# Side-chain substitutions in a minibinder against an Ignavibacteriales VRR-NUC domain

The binder covered a surface where strands, loops and short stretches of helix meet on a VRR-NUC domain-containing protein from Ignavibacteriales. Aromatic and aliphatic side chains lay there beside a glycine-rich loop, with polar and basic residues nearby. The 92-residue minibinder faced this surface with its third and fourth helices. Nothing was assayed, and all structures and effects on binding are model predictions.

Target sequence: MSRADLNQSEIVRALRAVGATVHITSQVGGGFPDLVCAISGKNYLIEIKNKDARGKLSTSQLIFRDKWKGKVHVVETVDEALKVIGVNV

Starting binder: SEEIKKKLKEVLEKHPELKEIAEVQQKKAKEVRPEVLKLKSKEEAKRVLRKYLEKALSSGLDNVENKDAIIEFMVVLNMLSQEIMEEWKAKH

Predicted starting complex, target first:
Amino acid sequence: MSRADLNQSEIVRALRAVGATVHITSQVGGGFPDLVCAISGKNYLIEIKNKDARGKLSTSQLIFRDKWKGKVHVVETVDEALKVIGVNV
Amino acid sequence: SEEIKKKLKEVLEKHPELKEIAEVQQKKAKEVRPEVLKLKSKEEAKRVLRKYLEKALSSGLDNVENKDAIIEFMVVLNMLSQEIMEEWKAKH
Repeated sequence: MSRADLNQSEIVRALRAVGATVHITSQVGGGFPDLVCAISGKNYLIEIKNKDARGKLSTSQLIFRDKWKGKVHVVETVDEALKVIGVNV
Repeated sequence: SEEIKKKLKEVLEKHPELKEIAEVQQKKAKEVRPEVLKLKSKEEAKRVLRKYLEKALSSGLDNVENKDAIIEFMVVLNMLSQEIMEEWKAKH
């Protein structure tokens, strides 16, 4: 299991543990974020920073962001992910 | 599957503006499913499903203003894609 897979798994587990519904959407493509996290009637788009890619957005991700114009939360750690949904860490 | 049908119904009730796009994407999914199931390569099956999802996302971004509607719809289509991929794995 790669480091990126372990990191995603830890983030997903932590978000679910605090009551969020988490959908893994990394296979959607088109620059769509890695996760959709739903809690308290709100949807959060979460992109997981990959250290191997040095945090650079792909061309697809830049195009998505330009059309989306909404918030996409870029996180690297469990603590950062929990802060997205308002969990005090 | 019944879970996906239930979720799609909930999303369409909450976001009726998706109705036309959802009908289009459901029709396309009916065409994509047999195409994927015929493929012998796992990577080709994944690529076809990814292309379907990418086109659906692009259509949503071009035609729907409500961000939550787009998000919730793509979640449903992703669930459907995952179901087709599991069906592919069961056949191969």

Each variant carried a single substitution in the binder and was compared with the running best, initially the starting design.

## 1. Glutamate 72 to arginine

Changing glutamate 72 to arginine was predicted to be highly unfavorable for binding. In helix 4, Glu72 had formed a hydrogen bond with Asn43 on a target strand. The variant could not be placed reliably on the target, so its contacts are unknown. A longer, positive side chain that donates hydrogen bonds was probably a poor replacement for an acceptor.

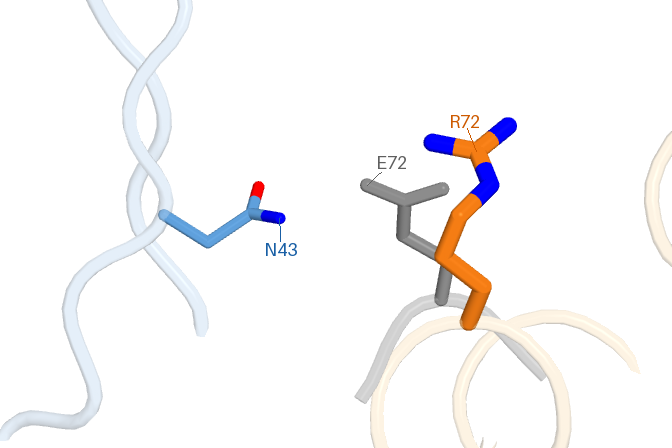
Glutamate 72 to arginine near target Asn43, with the old side chain in gray, the new one in orange and the target in blue. Dashes in these pictures mark polar contacts in a single prediction; the text counts only contacts that most of the models share.

## 2. Leucine 53 to tyrosine

Computationally, the binder carrying leucine 53 to tyrosine bound far less well than the running best. Leu53, in helix 3, had rested against target Val28, which the tyrosine only grazed. Binder Lys67 also lost its hydrogen bond to the backbone of target Trp68. The rigid ring presumably fitted this small hydrophobic contact less well than leucine.

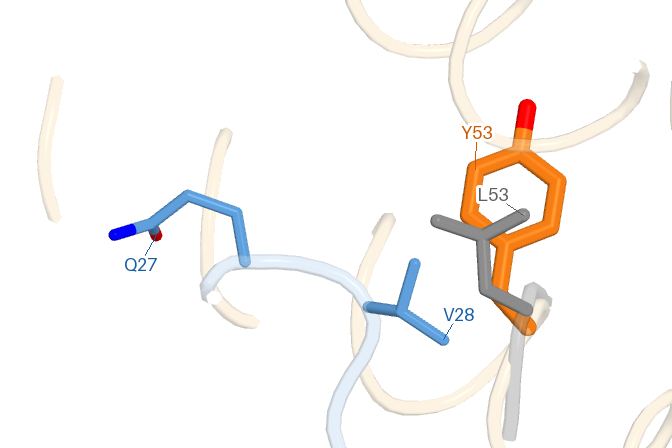
Leucine 53 to tyrosine, with target Gln27 and Val28.

## 3. Lysine 67 to tryptophan

With lysine 67 changed to tryptophan, predicted binding moved downward. This helix 4 lysine had touched target Trp68 and hydrogen-bonded to its backbone. Tryptophan lay against target Lys67, Trp68 and Lys69 but made no such bond, while binder Asn78 shifted from target Thr25 to Gln27. Broader contact apparently did not compensate for the missing polar interaction.

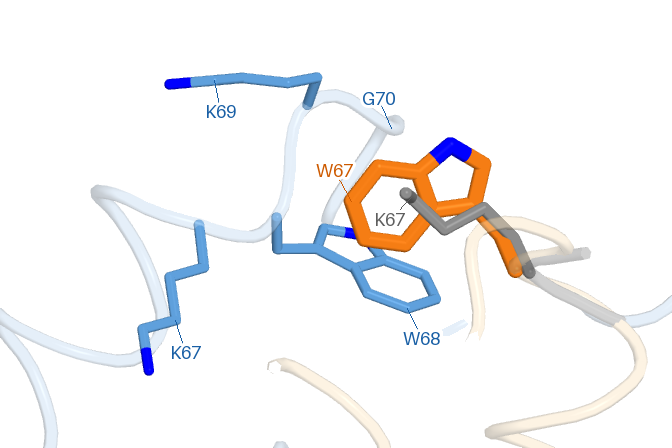
Lysine 67 to tryptophan in the binder, with target Lys67, Trp68, Lys69 and Gly70.

## 4. Glutamate 54 to tyrosine

The glutamate 54 to tyrosine variant seemed, in the model, to bind much less strongly than the running best. From helix 3, Glu54 had lain along target Gly29 and Gly30 and hydrogen-bonded to the Gly30 backbone. Tyrosine kept only a contact with Gly30. Binder Leu57 lost Gly30, and binder Leu61 and Asp62 lost target Lys67, suggesting that the ring disturbed the seating of the helix.

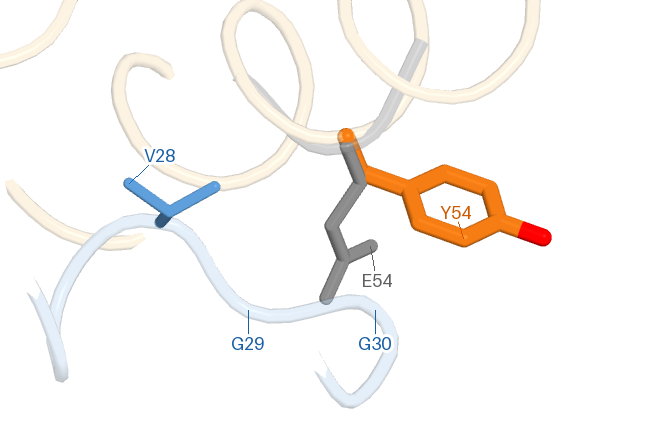
Glutamate 54 to tyrosine, with target Val28, Gly29 and Gly30.

## 5. Glutamate 54 to aspartate

Against the running best, the glutamate 54 to aspartate variant lost heavily on predicted affinity. Aspartate retained the charge but only brushed target Val28, Gly29 and Gly30, without the backbone hydrogen bond. Binder Leu61 and Asp62 again lost target Lys67, and binder Lys67 lost its bond to target Trp68. Being one methylene shorter, aspartate probably could not reach the loop properly.

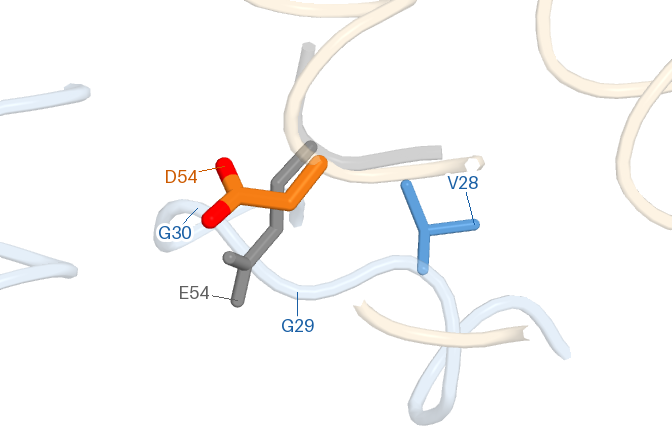
Glutamate 54 to aspartate, with target Val28, Gly29 and Gly30.

## 6. Glutamate 72 to leucine

Substituting glutamate 72 to leucine was strongly unfavorable for modelled binding. Leucine cannot hydrogen-bond through its side chain and made only marginal contact with target Asn43. Binder Leu61 and Ile70 lost contact with target Trp68, and binder Lys67 lost its bond to that residue. The polar link to Asn43 may therefore have helped position the surrounding interface.

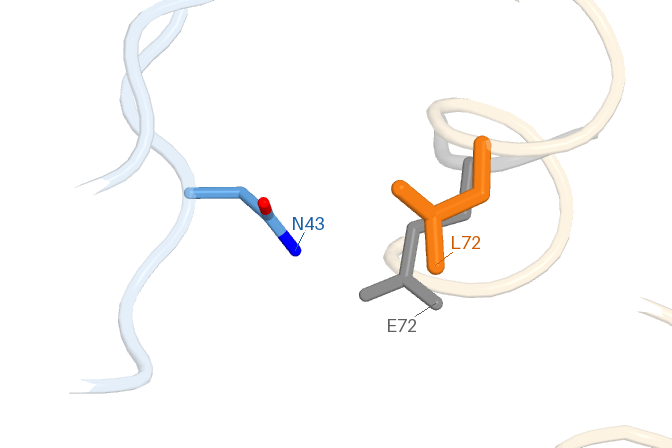
Glutamate 72 to leucine, with target Asn43.

## 7. Asparagine 78 to glutamate

In the computation, the binder carrying asparagine 78 to glutamate compared very unfavorably with the running best. Asn78, in helix 4, had hydrogen-bonded to the backbone of target Ile24. Glutamate kept the neighboring contacts with target Thr25 and Val28 but lost that bond, and binder Lys67 lost its bond to target Trp68.

New contacts arose from binder Lys67, Met74 and Met79 to target Lys69, Val28 and His23, respectively. They apparently could not replace a short amide that both donates and accepts hydrogen bonds.

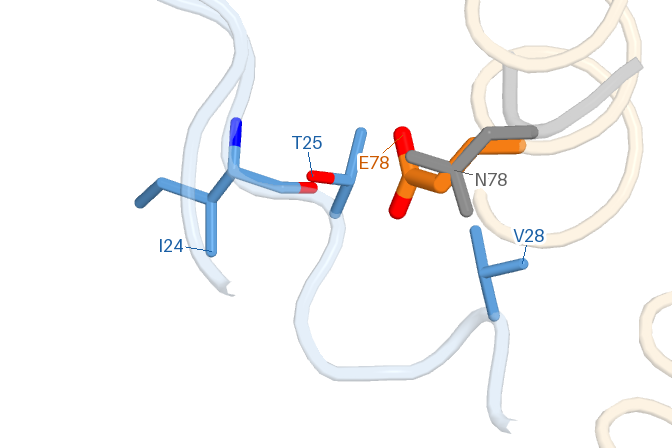
Asparagine 78 to glutamate, with target Ile24, Thr25 and Val28.

## 8. Isoleucine 71 to leucine

For isoleucine 71 to leucine, the direction of predicted binding was steeply downward. Ile71, in helix 4, sat among target Val36, Asn43, Leu45 and Trp68, and leucine touched the same residues. The contacts did not explain the loss, although the different branching may have fitted this largely hydrophobic site poorly.

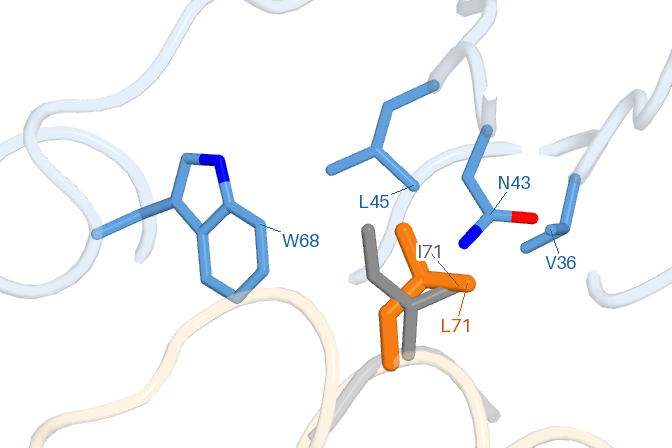
Isoleucine 71 to leucine, with target Val36, Asn43, Leu45 and Trp68.

## 9. Valine 75 to aspartate

It appeared from the prediction that the valine 75 to aspartate variant bound far more weakly than the running best. Val75, in helix 4, had nestled against His23 and Val36 on the target's strands. No dependable bound arrangement emerged for the variant. Burying a carboxylate against valine would cost hydration, a plausible reason for the result.

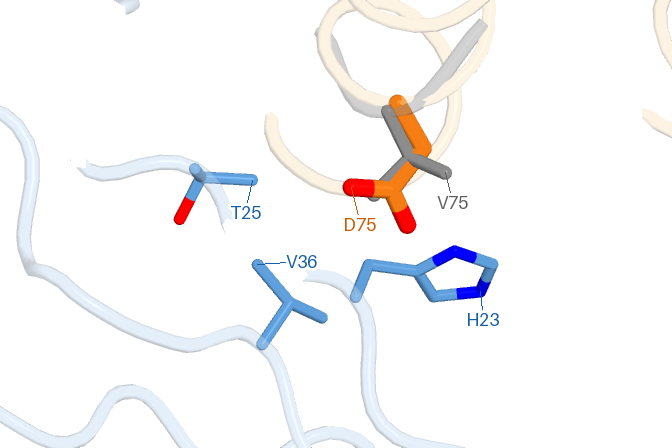
Valine 75 to aspartate, laid onto the earlier design's pose, with target His23, Thr25 and Val36.

## 10. Glutamate 54 to glutamine

The glutamate 54 to glutamine variant lost to the running best on computed affinity by a wide margin. Glutamine still lay along target Gly29 and Gly30 but lacked the backbone hydrogen bond. Binder Arg50 and Leu57 lost their contacts with these glycines, and binder Lys67 lost its bond to target Trp68, although binder Asn78 gained target Gln27. Taken with the aspartate result, this suggested that both length and charge mattered.

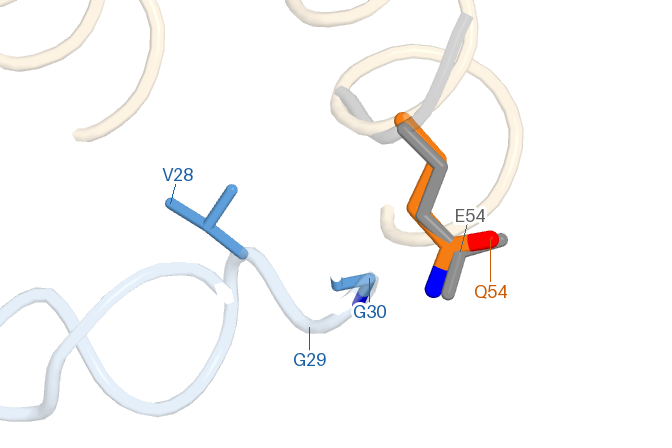
Glutamate 54 to glutamine, with target Val28, Gly29 and Gly30.

## 11. Arginine 50 to histidine

Changing arginine 50 to histidine was predicted to be very unfavorable for binding. Arg50, in helix 3, had leaned on target Gly29, whereas histidine hydrogen-bonded to the backbone of target Gln27. Binder Glu54 lost Gly29, and binder Lys67 lost its bond to target Trp68. The new bond seemingly came at the expense of the fit along the glycine loop.

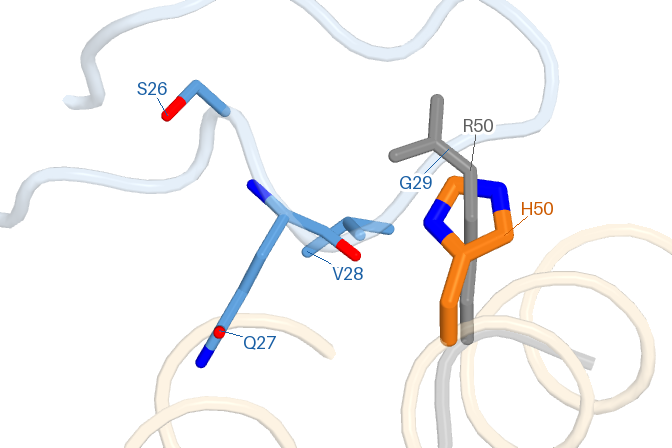
Arginine 50 to histidine, with target Ser26, Gln27, Val28 and Gly29.

## 12. Glutamate 72 to alanine

Computationally, the binder carrying glutamate 72 to alanine bound much less favorably than the running best. Alanine gave up the hydrogen bond to target Asn43 and made no lasting contact, and binder Lys67 again lost its bond to target Trp68. Since alanine is unlikely to clash, the losses at this position probably reflected the missing carboxylate.

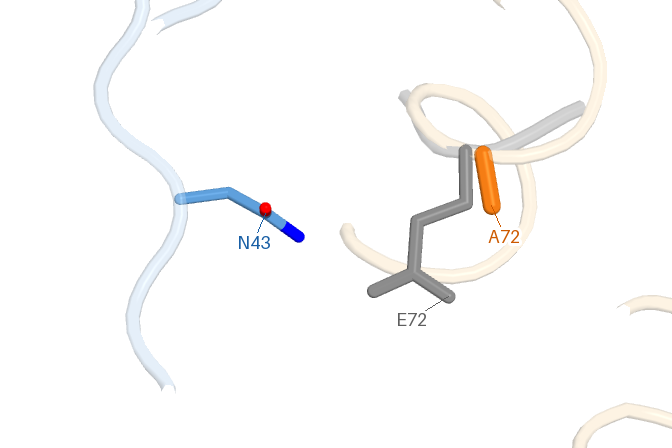
Glutamate 72 to alanine, with target Asn43.

## 13. Isoleucine 71 to valine

With isoleucine 71 changed to valine, modelled binding went down. Valine still touched target Val36, Asn43, Leu45 and Trp68. However, binder Leu61 lost target Trp68, and binder Lys67 and Asp68 lost their hydrogen bonds to target Trp68 and Asn43, respectively. The penalty was milder than for leucine, perhaps because valine preserved isoleucine's beta branching while filling less space.

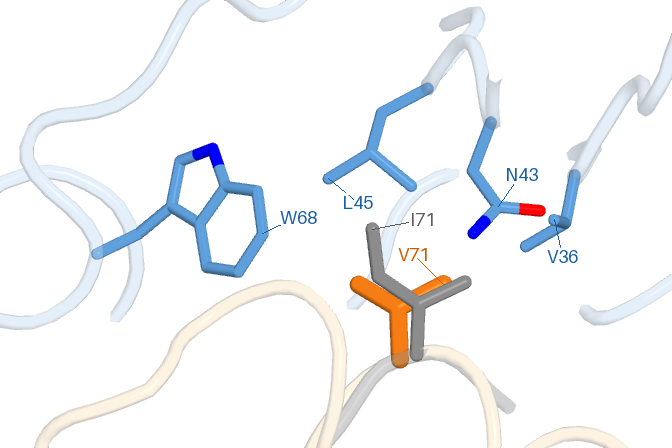
Isoleucine 71 to valine, with target Val36, Asn43, Leu45 and Trp68.

## 14. Glutamate 54 to histidine

The glutamate 54 to histidine variant seemed to bind far less strongly than the running best, according to the model. Its position on the target was too uncertain for contacts to be assigned. Like the earlier replacements, histidine lacked the long, acidic side chain that had reached the target's Gly30 backbone, which may account for the loss.

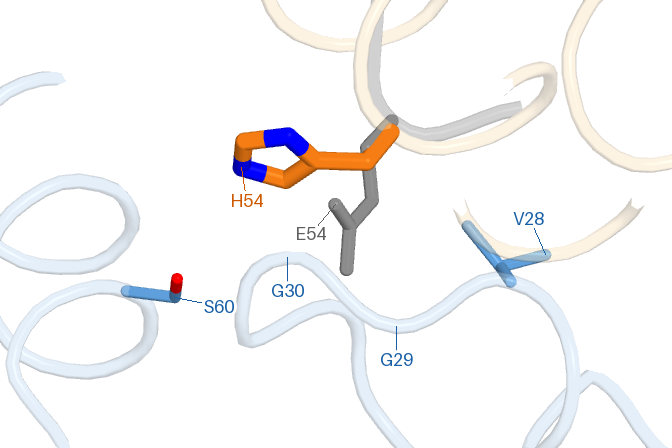
Glutamate 54 to histidine, with target Val28, Gly29, Gly30 and Ser60.

## 15. Aspartate 68 to leucine

Against the running best, the aspartate 68 to leucine variant fell far behind on predicted affinity. Asp68, in helix 4, had shared target Asn43 with binder Glu72 as a hydrogen-bond partner. The model found no trustworthy complex for the variant. A nonpolar side chain could not maintain that bond, which was a likely contributor.

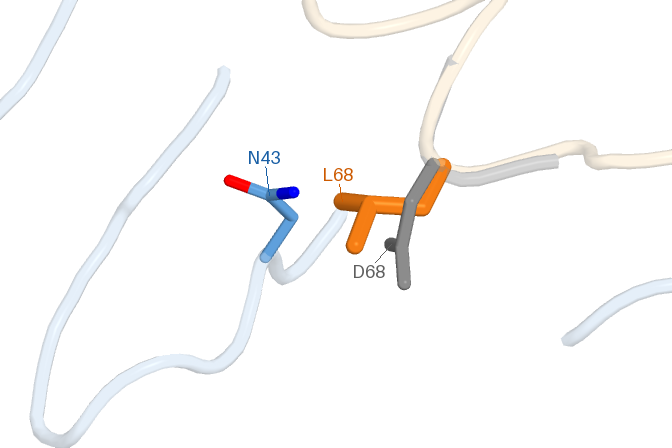
Aspartate 68 to leucine, laid onto the earlier design's pose, with target Asn43.

## 16. Glutamate 43 to lysine

Changing glutamate 43 to lysine was predicted to be favorable for binding. Neither side chain at this helix 3 position made persistent contact with the target, so the contacts did not explain the gain. The charge reversal may have acted indirectly, through the binder's conformation or long-range electrostatics. This variant became the running best, and Lys43 was carried forward.

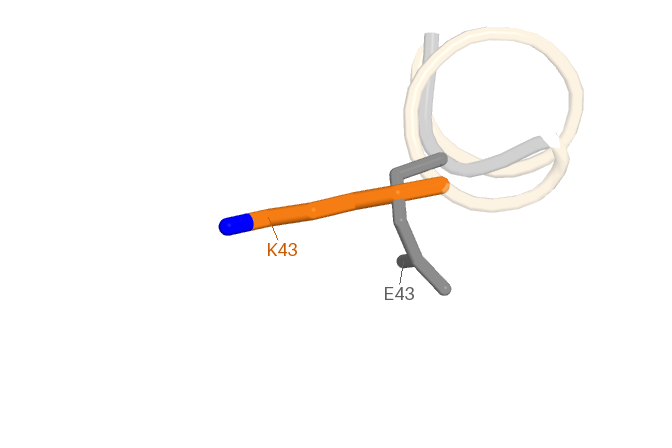
Glutamate 43 to lysine in the binder, with no target residue close enough to be drawn.

## 17. Leucine 61 to glutamate

Computationally, the binder carrying leucine 61 to glutamate bound far worse than the new running best. Leu61, in helix 3, had been seated against target Phe64, Lys67 and Trp68. Glutamate exchanged this packing for a salt bridge with target Lys67, while binder Asp62 lost its own bridge to that lysine and binder Lys67 lost its bond to target Trp68. In effect, a salt bridge was relocated and the aromatic contacts were forfeited.

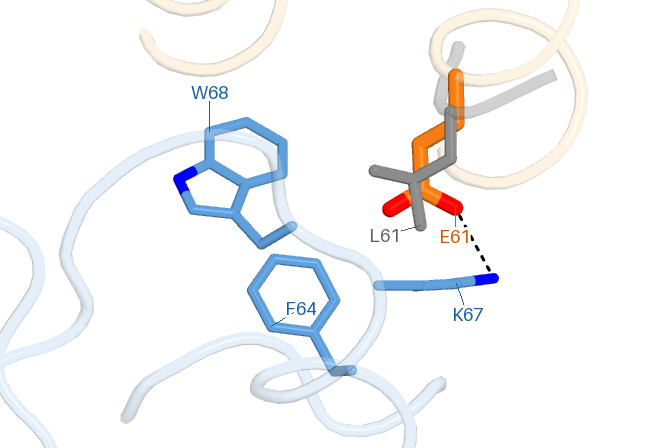
Leucine 61 to glutamate, with target Phe64, Lys67 and Trp68.

## 18. Leucine 61 to valine

For leucine 61 to valine, the direction of predicted binding was downward. Valine touched target Lys67 but no longer reached Phe64 or Trp68. Binder Lys67 lost its bond to target Trp68, although binder Asn78 gained contact and a hydrogen bond with target Gln27. The loss was smaller than with glutamate, consistent with a preference for a nonpolar side chain long enough to meet the rings.

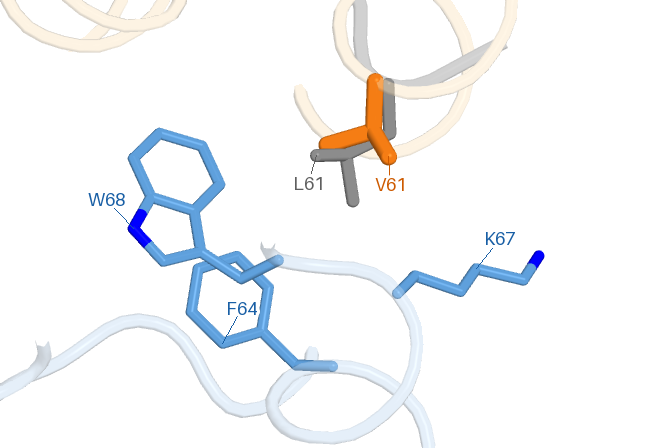
Leucine 61 to valine, with target Phe64, Lys67 and Trp68.

## 19. Lysine 67 to glutamate

In the model, the lysine 67 to glutamate variant appeared to bind more strongly than the running best. The binder's lysine had touched target Trp68 and Gly70 and hydrogen-bonded to the Trp68 backbone. Glutamate lay against target Trp68 and Lys69 and bonded instead to the backbone of Lys69 and Gly70.

A carboxylate can accept hydrogen bonds from exposed backbone NH groups, which tryptophan could not do, and its charge probably suited the nearby target lysines. This variant became the running best.

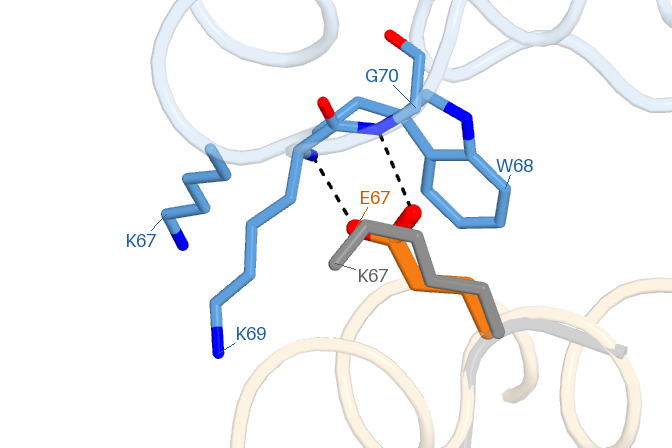
Lysine 67 to glutamate in the binder, with target Lys67, Trp68, Lys69 and Gly70.

## The final design and what the target favors

The best design overall combined glutamate 43 to lysine with lysine 67 to glutamate. It was predicted to bind better than the starting design, and its interface was modelled with confidence.

Final binder: SEEIKKKLKEVLEKHPELKEIAEVQQKKAKEVRPEVLKLKSKKEAKRVLRKYLEKALSSGLDNVENEDAIIEFMVVLNMLSQEIMEEWKAKH

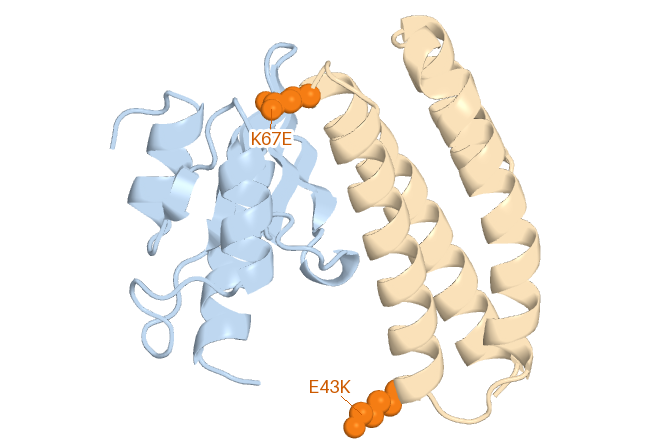
The whole final complex, with the target in pale blue, the binder in pale orange and the side chains that differ from the start as orange spheres.

The predictions favored closely fitted aliphatic side chains at the center of the interface: binder Leu53 against target Val28, Leu61 against Phe64 and Trp68, Ile71 among Val36, Leu45 and Trp68, and Val75 against His23 and Val36. Binder Leu57, Ile70 and Met74 extended this hydrophobic face over the target's aromatic residues but were not varied.

Around that face, the predictions favored specific polar partners: binder Asp68 and Glu72 for target Asn43, Glu67 for the backbone of Lys69 and Gly70, and Asn78 for the backbone of Ile24. Binder Asp62, also unvaried, paired with target Lys67. Along the glycine loop, binder Glu54 and Arg50 were preferred to every replacement tried, although in the final model Glu54 retained only its Gly29 contact and Arg50 had no steady partner. Away from the interface, lysine was preferred to glutamate at binder position 43.

The predictions argued against charges in the hydrophobic positions, aromatic rings at binder positions 53, 54 and 67, and removal of the acids facing target Asn43. Even conservative changes in length or branching were disfavored at positions 54, 61 and 71, and new contacts generally did not pay when existing packing or hydrogen bonds were lost without an equivalent replacement.